Engineer: The target is UDP-N-acetylglucosamine kinase from Eubacteriales, and the site mixes hydrophobic strand residues with charged and polar side chains. A binder has to cover the greasy surface while compensating any polar group it takes out of water. Ours is an antibody Fv.

Target sequence: MADMHKQPVVLVFAGPNGSGKTTATKALPIIGTYVNADDLKMKFRLSDLEAAQHAEALRNELLNREADFTFETVMSTERNLLLLQKAKSQGYEVRCVYVLTCDENINVARVKSRFASGGHDIPEDKIRVRYHRALALLPQLIPVCDKMLIFDNSNDISSRPSLIFRKWYEQTEICPYKYWSKEKLQKLLGV

Starting design: VH: QITLKESGPTLVKPTQTLTLTCTFSGFSVDTMGMEASWIRQPPGKALEWLASINADDIKDNNPSLKSRLTVTKDTSKNQVVLTMTNMDPVDTATYYCARSHVFAIWGQAFDIWGQGTLVTVSS VL: DIQMTQSPSSLSTSVGDRVTITCRASQDIGNNLAWYQQKPGKAPKLLIYAASTLQSGVASRFSGSGSGTDFTFTISSLQPEDVATYFCQQDYTFPLTFGQGTKLEIK

This is the structural model for those sequences.
């Protein structure tokens, strides 16, 4: 059983396809069990649908046990937002690293470049739709997170991502950057 | 091995401006998730947080001292600089630089400290 | 500002004894509490963060517990090298604030 004196933690790496969130998950420490549909697909020889279903089931099992876990999502639909809301209501500390770009064309180019190098392909129209849906959910995602960092990853790959928003419980900081004026960030984030 | 070292004057007169430099070795001040802080400890007293600056130049100052404090970062020299104006004998303390790393700790706890430098403010 | 109140202010025990130090925050800070050890003339050393998470390289005899406003730091079996002053620190909100310290001595 989980330690009754330790608050459970969920860490989510979120953002549109091609923003670089997968690179962030490889470079940064995870917390608890890492739930990854691609790992499950390979380990259990599953279809894409079966892998997604197993990942969701595992996340719910970990949530019911109040175990620490980390996962990655585009966060373009309310499904994982509702999961985080449930975690928060159960007493979890919700942590999010969100990676985005200032222009969906960057995301399209990066996904297509990755595919040309042997990676995963995603139809361009899905990349664009998910980009806009993911960014549109940010105002709803921010209140759910106890600790959140939003990074812009629009510069070339030699540059590190730049912090554009920090939330530490009730304390928030908007961090304007060359692609993101204060006004643009306030509109994007609903803050 | 990551080390932090404070440098600057050890004696200042009342009303003078103190400038302290923290030099990082083995770790870049431009690292994503890094935050550098200045913390002081008057002799025999509790630690007092002064100011912080992160890799993206986002700054936080102790409100009780805000108008007196400036913190800056020089990535090319791997340094963080504290400037504190209008020094008074009550500001006599050991001044530390310290770092936190949001991805290692997910908080503002200080996992690496400099050795500290005693600054005495007297006529 | 969040005030951090430690007790006791000083403590004298024997090698091998269990040591308990408490820290109270003036408001609910969740688990956003760290514990430091400071030896005379030295910088503080982080022992515990997030109320109960042991910093890498720190001996397992050190532990922390609590949440909300009341926190406990424990040394399960006091060693001679543990003579120091111990501080709590909240990192829930700025300004970051520290407890007044507990001076630990061996009889």
């Amino acid at each position: 059983m989980a330690d009754m004196h330790k608050q459970p933690v969920v860490l989510v790496f979120a953002g549109p396809n091609g923003s670089g969130k997968t690179t962030a998950t490889k470079a940064l420490p995870i917390i608890g069990t890492y739930v990854n549909a691609d790992d499950l697909k390979m380990k259990f020889r599953l279809s894409d649908l079966e892998a997604a279903q197993h990942a969701e089931a595992l996340r719910n099992e970990l949530l019911n046990r109040e175990a620490d876990f980390t996962f990655e999502t585009v966060m373009s639909t309310e499904r994982n937002l509702l999961l985080l809301q449930k975690a928060k209501s159960q007493g979890y500390e919700v942590r999010c690293v969100y990676v985005l770009t200032c222009d969906e064309n960057i995301n399209v180019a990066r996904v297509k470049s990755r595919f040309a190098s042997g990676g995963h392909d995603i139809p361009e129209d899905k990349i664009r739709v998910r980009y806009h849906r993911a960014l549109a959910l940010l105002p709803q995602l921010i209140p759910v997170c106890d600790k959140m960092l939003i990074f812009d990853n629009s510069n070339d790959i030699s540059s590190r991502p730049s912090l554009i928003f920090r939330k530490w419980y009730e304390q928030t900081e908007i961090c304007p950057y060359k692609y993101w004026s204060k006004e643009k960030l306030q509109k994007l984030l609903g803050v | 091995q990551i080390t932090l070292k404070e440098s600057g004057p050890t004696l200042v007169k009342p009303t003078q401006t103190l400038t302290l430099t923290c030099t990082f070795s083995g770790f870049s001040v431009d690292t994503m998730g890094m935050e550098a802080s200045w913390i002081r400890q008057p002799p025999g007293k509790a630690l007092e947080w002064l100011a912080s600056i992160n890799a993206d130049d986002i700054k936080d100052n102790n409100p009780s001292l805000k108008s007196r404090l400036t913190v800056t970062k020089d990535t090319s020299k791997n340094q963080v600089v504290l400037t504190m104006t209008n020094m008074d004998p009550v500001d006599t303390a050991t001044y530390y630089c310290a770092r936190s790393h949001v991805f290692a700790i997910w908080g503002q706890a200080f996992d690496i400290w400099g050795q500290g430098t005693l600054v005495t403010v007297s006529s | 500002d969040i005030q951090m109140t430690q007790s006791p202010s000083s403590l004298s025990t024997s090698v091998g004894d269990r040591v308990t130090i408490t820290c109270r925050a003036s408001q609910d800070i969740g688990n956003n509490l760290a514990w430091y050890q400071q030896k005379p003339g030295k910088a503080p050393k982080l022992l515990i963060y997030a109320a109960s998470t042991l910093q890498s390289g720190v001996a397992s005899r050190f532990s922390g517990s609590g949440s909300g406003t009341d926190f406990t730091f424990t040394i399960s079996s006091l060693q001679p090298e543990d003579v120091a002053t111990y501080f709590c620190q909240q990192d829930y909100t700025f300004p970051l604030t520290f407890g007044q310290g507990t001076k630990l001595e061996i009889k």

Analyst: All the structures and outcomes here are computed predictions about the interface, not measurements. H: and L: mark the binder's heavy and light chains, target residues have no prefix, and numbering is sequential along each chain. Each mutant is compared with the parent, the best design so far.

Engineer: What happens to binding if we go with H:N54W?

Analyst: Predicted binding gets much weaker. H:Asn54, in CDR-H2, only grazes Leu163 and Arg166, and with tryptophan there the binder cannot be placed reliably on the target. The bulky indole may not fit, but there are no dependable new contacts to confirm that.

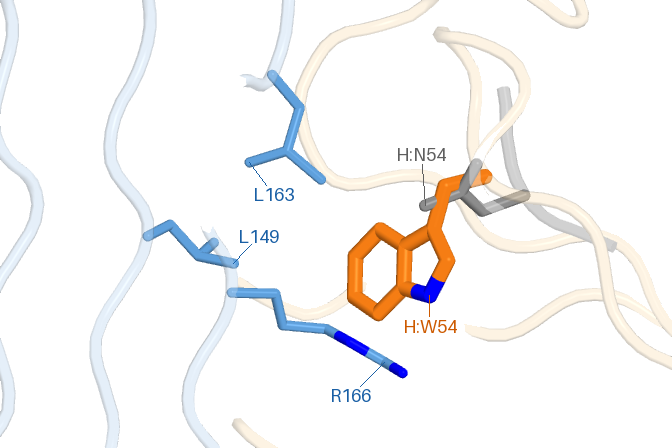
H:N54W is shown with target Leu149, Leu163 and Arg166, the old side chain in gray, the new one in orange and the target's residues in blue. Here and below, any dashes link polar atoms that lie close in one sampled model; the text counts only contacts that most of the models share.

Engineer: Could you say whether L:Y92F is a favourable change?

Analyst: No, it is predicted to be highly unfavourable. L:Tyr92, in CDR-L3, rests against Tyr169. Phenylalanine keeps that contact and also meets Glu170, so the contacts don't explain a loss this large. Perhaps the hydroxyl suits the polar surroundings of that target loop better than a bare ring does.

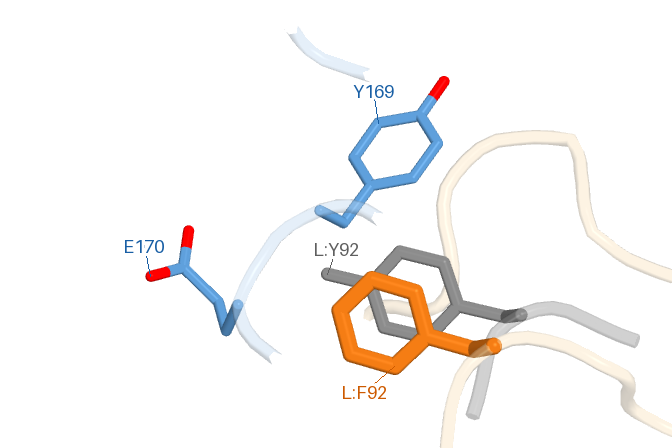
L:Y92F is shown with target Tyr169 and Glu170.

Engineer: Say whether H:D56S raises binding.

Analyst: It doesn't; it sharply lowers predicted binding. H:Asp56, in CDR-H2, forms a salt bridge with Arg160, lies against Ser162 and Leu163, and hydrogen-bonds to the Leu163 backbone. The serine mutant has no trustworthy bound arrangement. A shorter, neutral side chain cannot supply the salt bridge and may fall short of the backbone too.

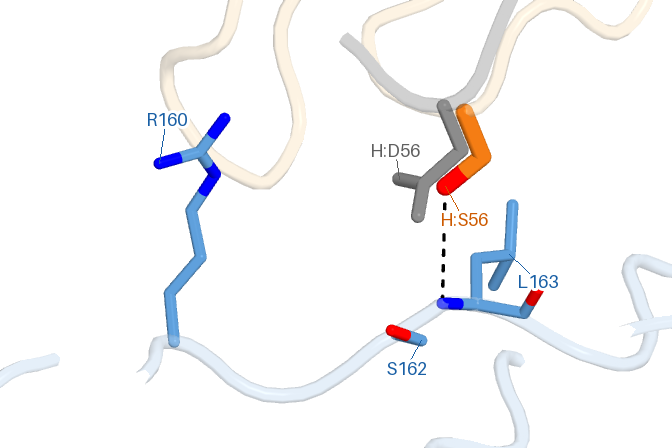
H:D56S is shown with target Arg160, Ser162 and Leu163.

Engineer: Claim: the H:A55L mutant is a better binder than the parent. Agree or disagree?

Analyst: Disagree; it is expected to bind far worse. H:Ala55, also in CDR-H2, hydrogen-bonds to Arg160 through its backbone. With leucine, the binder's position becomes uncertain. Leucine has the same backbone groups, so I suspect its extra bulk keeps the loop from approaching closely enough.

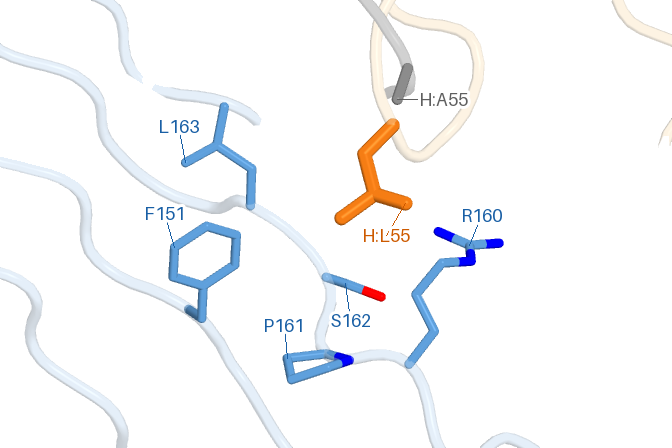
H:A55L is shown with target Phe151 and the stretch from Arg160 to Leu163.

Engineer: Does H:D30N strengthen or weaken the complex?

Analyst: It greatly weakens the modelled complex. H:Asp30, in CDR-H1, sits against Arg160, making both a salt bridge and a backbone hydrogen bond with it. The asparagine mutant yields no reliable placement. Because asparagine is nearly the same size but neutral, the lost negative charge is the likeliest cause.

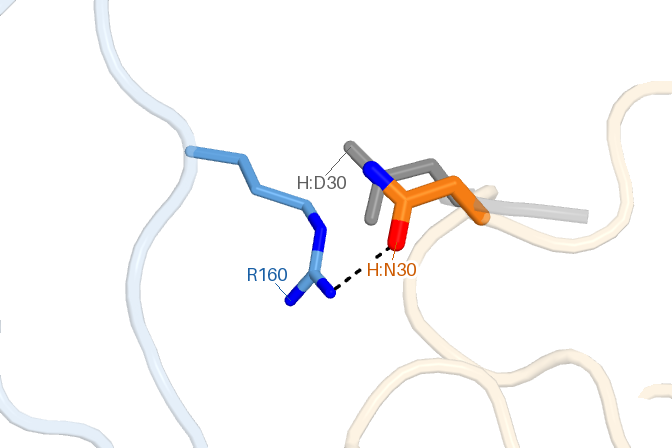
H:D30N is shown with target Arg160.

Engineer: What happens to binding with H:G107L?

Analyst: It gets far weaker in the prediction. H:Gly107, in CDR-H3, only brushes Trp168, and leucine does no more, so the contacts offer no explanation. Glycine allows backbone angles that other residues resist, which might matter next to H:Trp106, a residue in broad contact with the target.

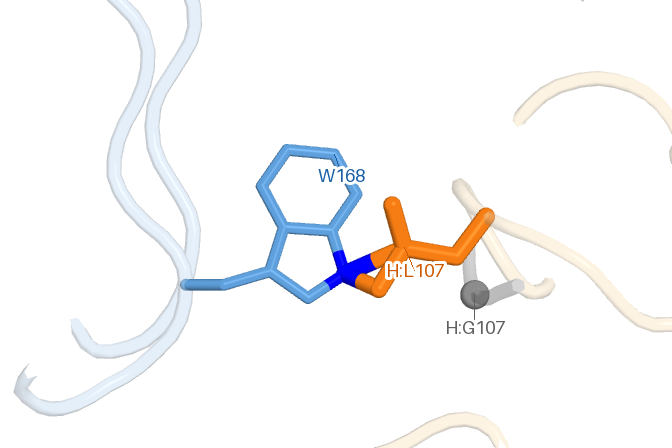
H:G107L is shown with target Trp168.

Engineer: Is H:D60I a favourable change for binding?

Analyst: No, the computed effect is strongly unfavourable. H:Asp60, in CDR-H2, forms a salt bridge with Arg166 but also lies near the like charge of Glu173. Isoleucine hardly reaches either. Losing the bridge, and putting hydrocarbon beside charged groups, apparently costs more than relieving the repulsion saves.

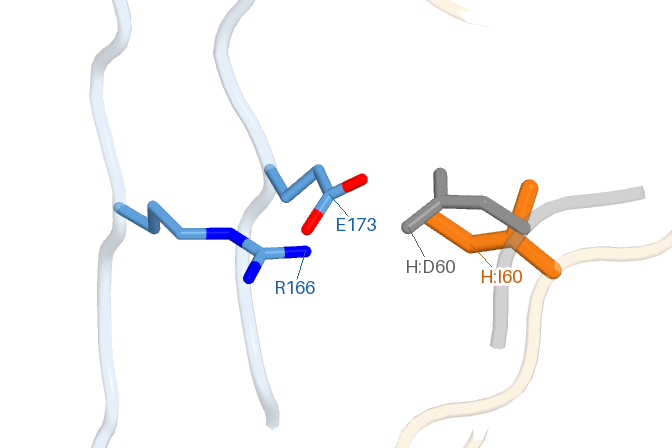
H:D60I is shown with target Arg166 and Glu173.

Engineer: Say whether H:F103E raises binding.

Analyst: It doesn't; predicted binding is about flat, and the parent stays. H:Phe103, in CDR-H3, nestles among the hydrophobic Leu28, Val97, Leu149 and Phe151, whereas glutamate touches Pro29 instead. Elsewhere, H:Val102 loses Leu149 and Trp168, while H:Met32 gains Ala24 and Ala27 and H:Ile105 gains Leu28. That rearrangement may offset the losses, so the tie is no evidence that the hydrophobic patch accepts a charge.

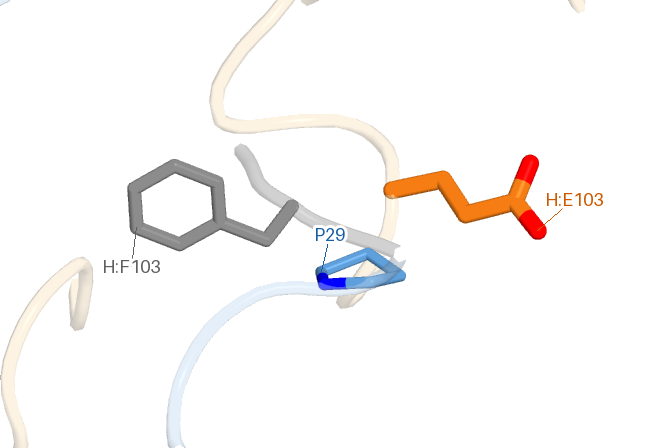
H:F103E is shown with target Pro29, with the old binder laid onto the new pose.

Engineer: Claim: the H:D56Y mutant binds better than the parent. Agree or disagree?

Analyst: Disagree; it is predicted to bind much worse. Tyrosine removes the carboxylate that pairs with Arg160 and bonds to the Leu163 backbone, and no dependable complex emerges. Since small serine and large tyrosine both lose heavily, this position probably needs aspartate's charge and compact shape.

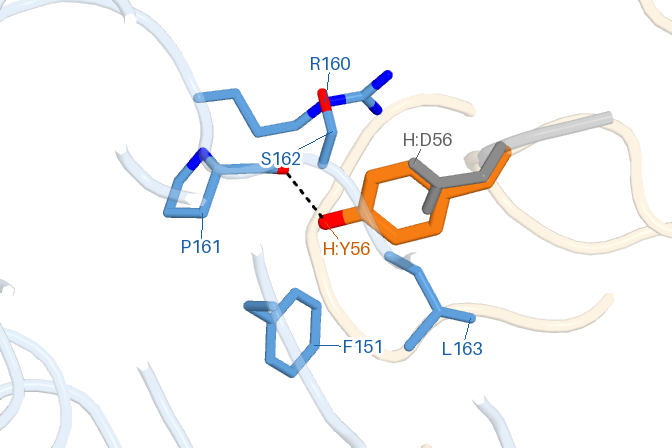
H:D56Y is shown with target Phe151 and the stretch from Arg160 to Leu163.

Engineer: Does L:G30R strengthen or weaken the complex?

Analyst: It strengthens the predicted complex, and this mutant becomes the parent. L:Gly30, in CDR-L1, has no consistent contact with the target. Arginine reaches across to form a salt bridge with Asp146 and lie against Tyr169. Its positive tip complements the acid, and its long side chain offers a surface to the aromatic ring.

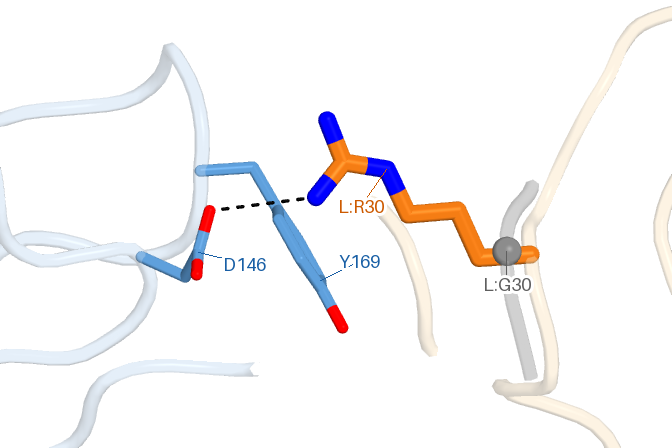
L:G30R is shown with target Asp146 and Tyr169.

Engineer: What happens if we then go with L:R30K?

Analyst: Nothing really; computed binding is roughly unchanged, so arginine stays. Lysine keeps the Tyr169 contact but lacks the Asp146 salt bridge, and H:Ile58 loses a contact with Glu173. This suggests that the bridge is dispensable, and that the advantage over glycine comes from what both residues offer: a long, positive side chain reaching Tyr169.

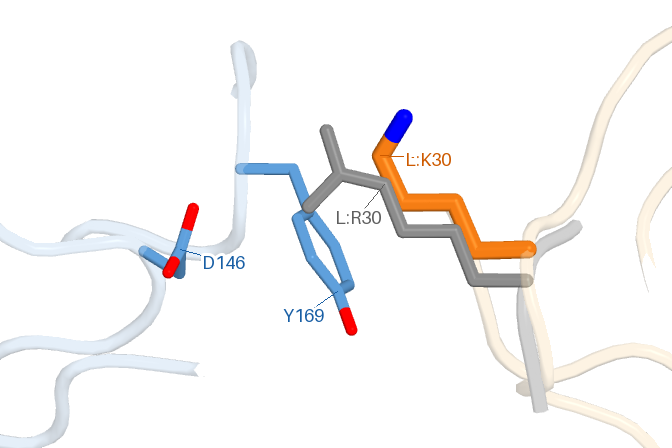
L:R30K is shown with target Asp146 and Tyr169.

Engineer: Could you say whether H:F103L is favourable?

Analyst: Yes, it is predicted to be favourable, and it joins L:G30R in the parent. Phenylalanine touches Leu28, Leu149 and Phe151 in the outgoing parent, and leucine keeps those partners. Meanwhile, L:Tyr92 gains a backbone hydrogen bond to Gln171, and H:Ile58 loses its Glu173 contact. Unlike glutamate, leucine stays on the hydrophobic patch, and being smaller than phenylalanine it may let the rest of the binder settle better.

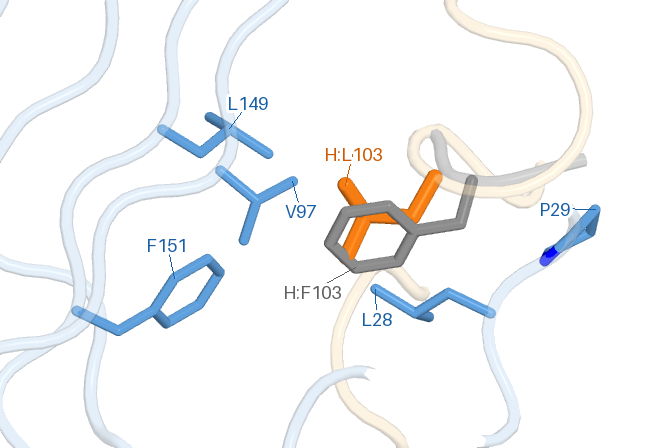
H:F103L is shown with target Leu28, Pro29, Val97, Leu149 and Phe151.

Engineer: Say whether H:G107Y raises binding.

Analyst: It doesn't; it lowers predicted binding. Where glycine just skims Trp168, tyrosine hydrogen-bonds to Arg95. H:Met32 also gains contact with Ala24, H:Gln108 meets Trp168, and L:Tyr92 adds a backbone hydrogen bond to Trp168. However, H:Leu103 comes away from Leu28 and Leu149, and H:Trp106 from Trp168. The loop seems to shift, giving up hydrophobic packing worth more than the additions.

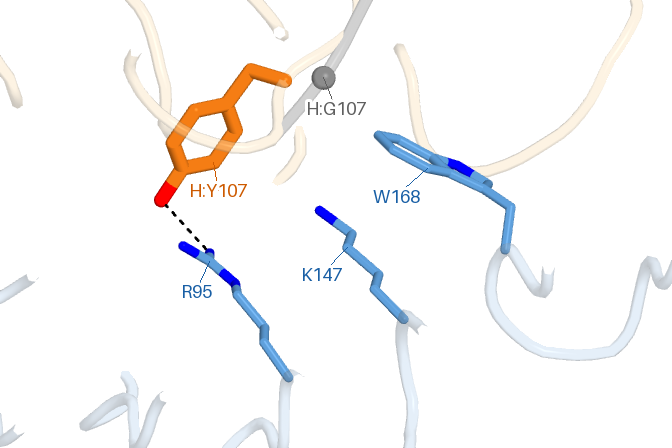
H:G107Y is shown with target Arg95, Lys147 and Trp168.

Engineer: Claim: the H:G107P mutant is a better binder than the parent. Agree or disagree?

Analyst: Disagree; it is modelled as binding worse. Proline, like glycine, makes only glancing contact with Trp168, but H:Trp106 loses Leu11 and L:Tyr92 loses its backbone hydrogen bond to Gln171. With leucine, tyrosine and proline all behind their parents, I infer that the loop benefits from glycine's small size or backbone freedom.

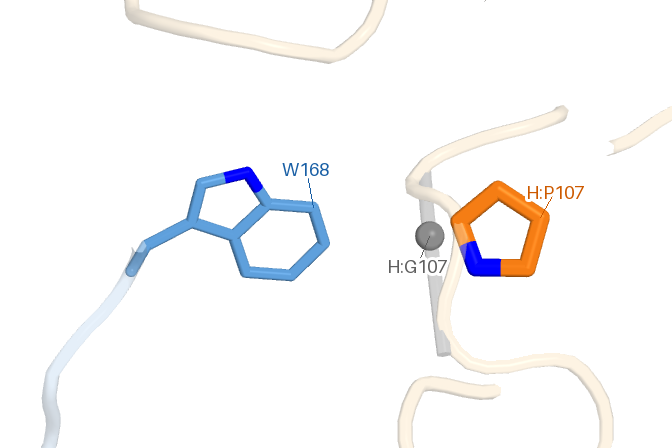
H:G107P is shown with target Trp168.

Engineer: Which design comes out best overall?

Analyst: The one carrying L:G30R and H:F103L. Its predicted binding is far better than the starting design's, and its interface is modelled with confidence.

Final design: VH: QITLKESGPTLVKPTQTLTLTCTFSGFSVDTMGMEASWIRQPPGKALEWLASINADDIKDNNPSLKSRLTVTKDTSKNQVVLTMTNMDPVDTATYYCARSHVLAIWGQAFDIWGQGTLVTVSS VL: DIQMTQSPSSLSTSVGDRVTITCRASQDIRNNLAWYQQKPGKAPKLLIYAASTLQSGVASRFSGSGSGTDFTFTISSLQPEDVATYFCQQDYTFPLTFGQGTKLEIK

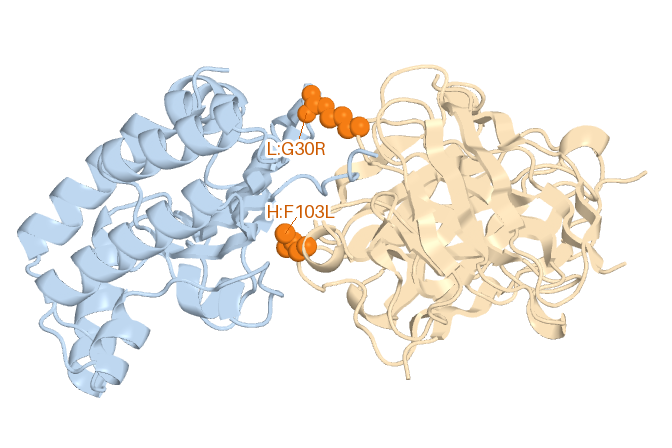
The whole final complex is shown with the target in pale blue, the binder in pale orange and the side chains from L:G30R and H:F103L as orange spheres.

Engineer: So what does this target want from a binder?

Analyst: The predictions favour acidic partners for two of its arginines: H:Asp30 and H:Asp56 at Arg160, and H:Asp60 at Arg166. On the patch formed by Leu28, Leu149 and Phe151, they prefer the medium-sized, hydrophobic H:Leu103 to phenylalanine. Beside Tyr169 they favour a long, positive side chain such as L:Arg30, with lysine about as good, and they favour keeping the hydroxyl of L:Tyr92.

H:Trp106 spans Leu11, Arg95, Val97, Lys147 and Trp168, while L:Asn32 hydrogen-bonds to Lys147 and Tyr169, and L:Thr93 to Gln171. Those look worth keeping, though no replacement tests them.

The predictions argue against removing those aspartates' charges, putting bulky residues in place of H:Asn54 or H:Ala55, or replacing H:Gly107. A position that makes little side-chain contact with this target does not necessarily have room for more.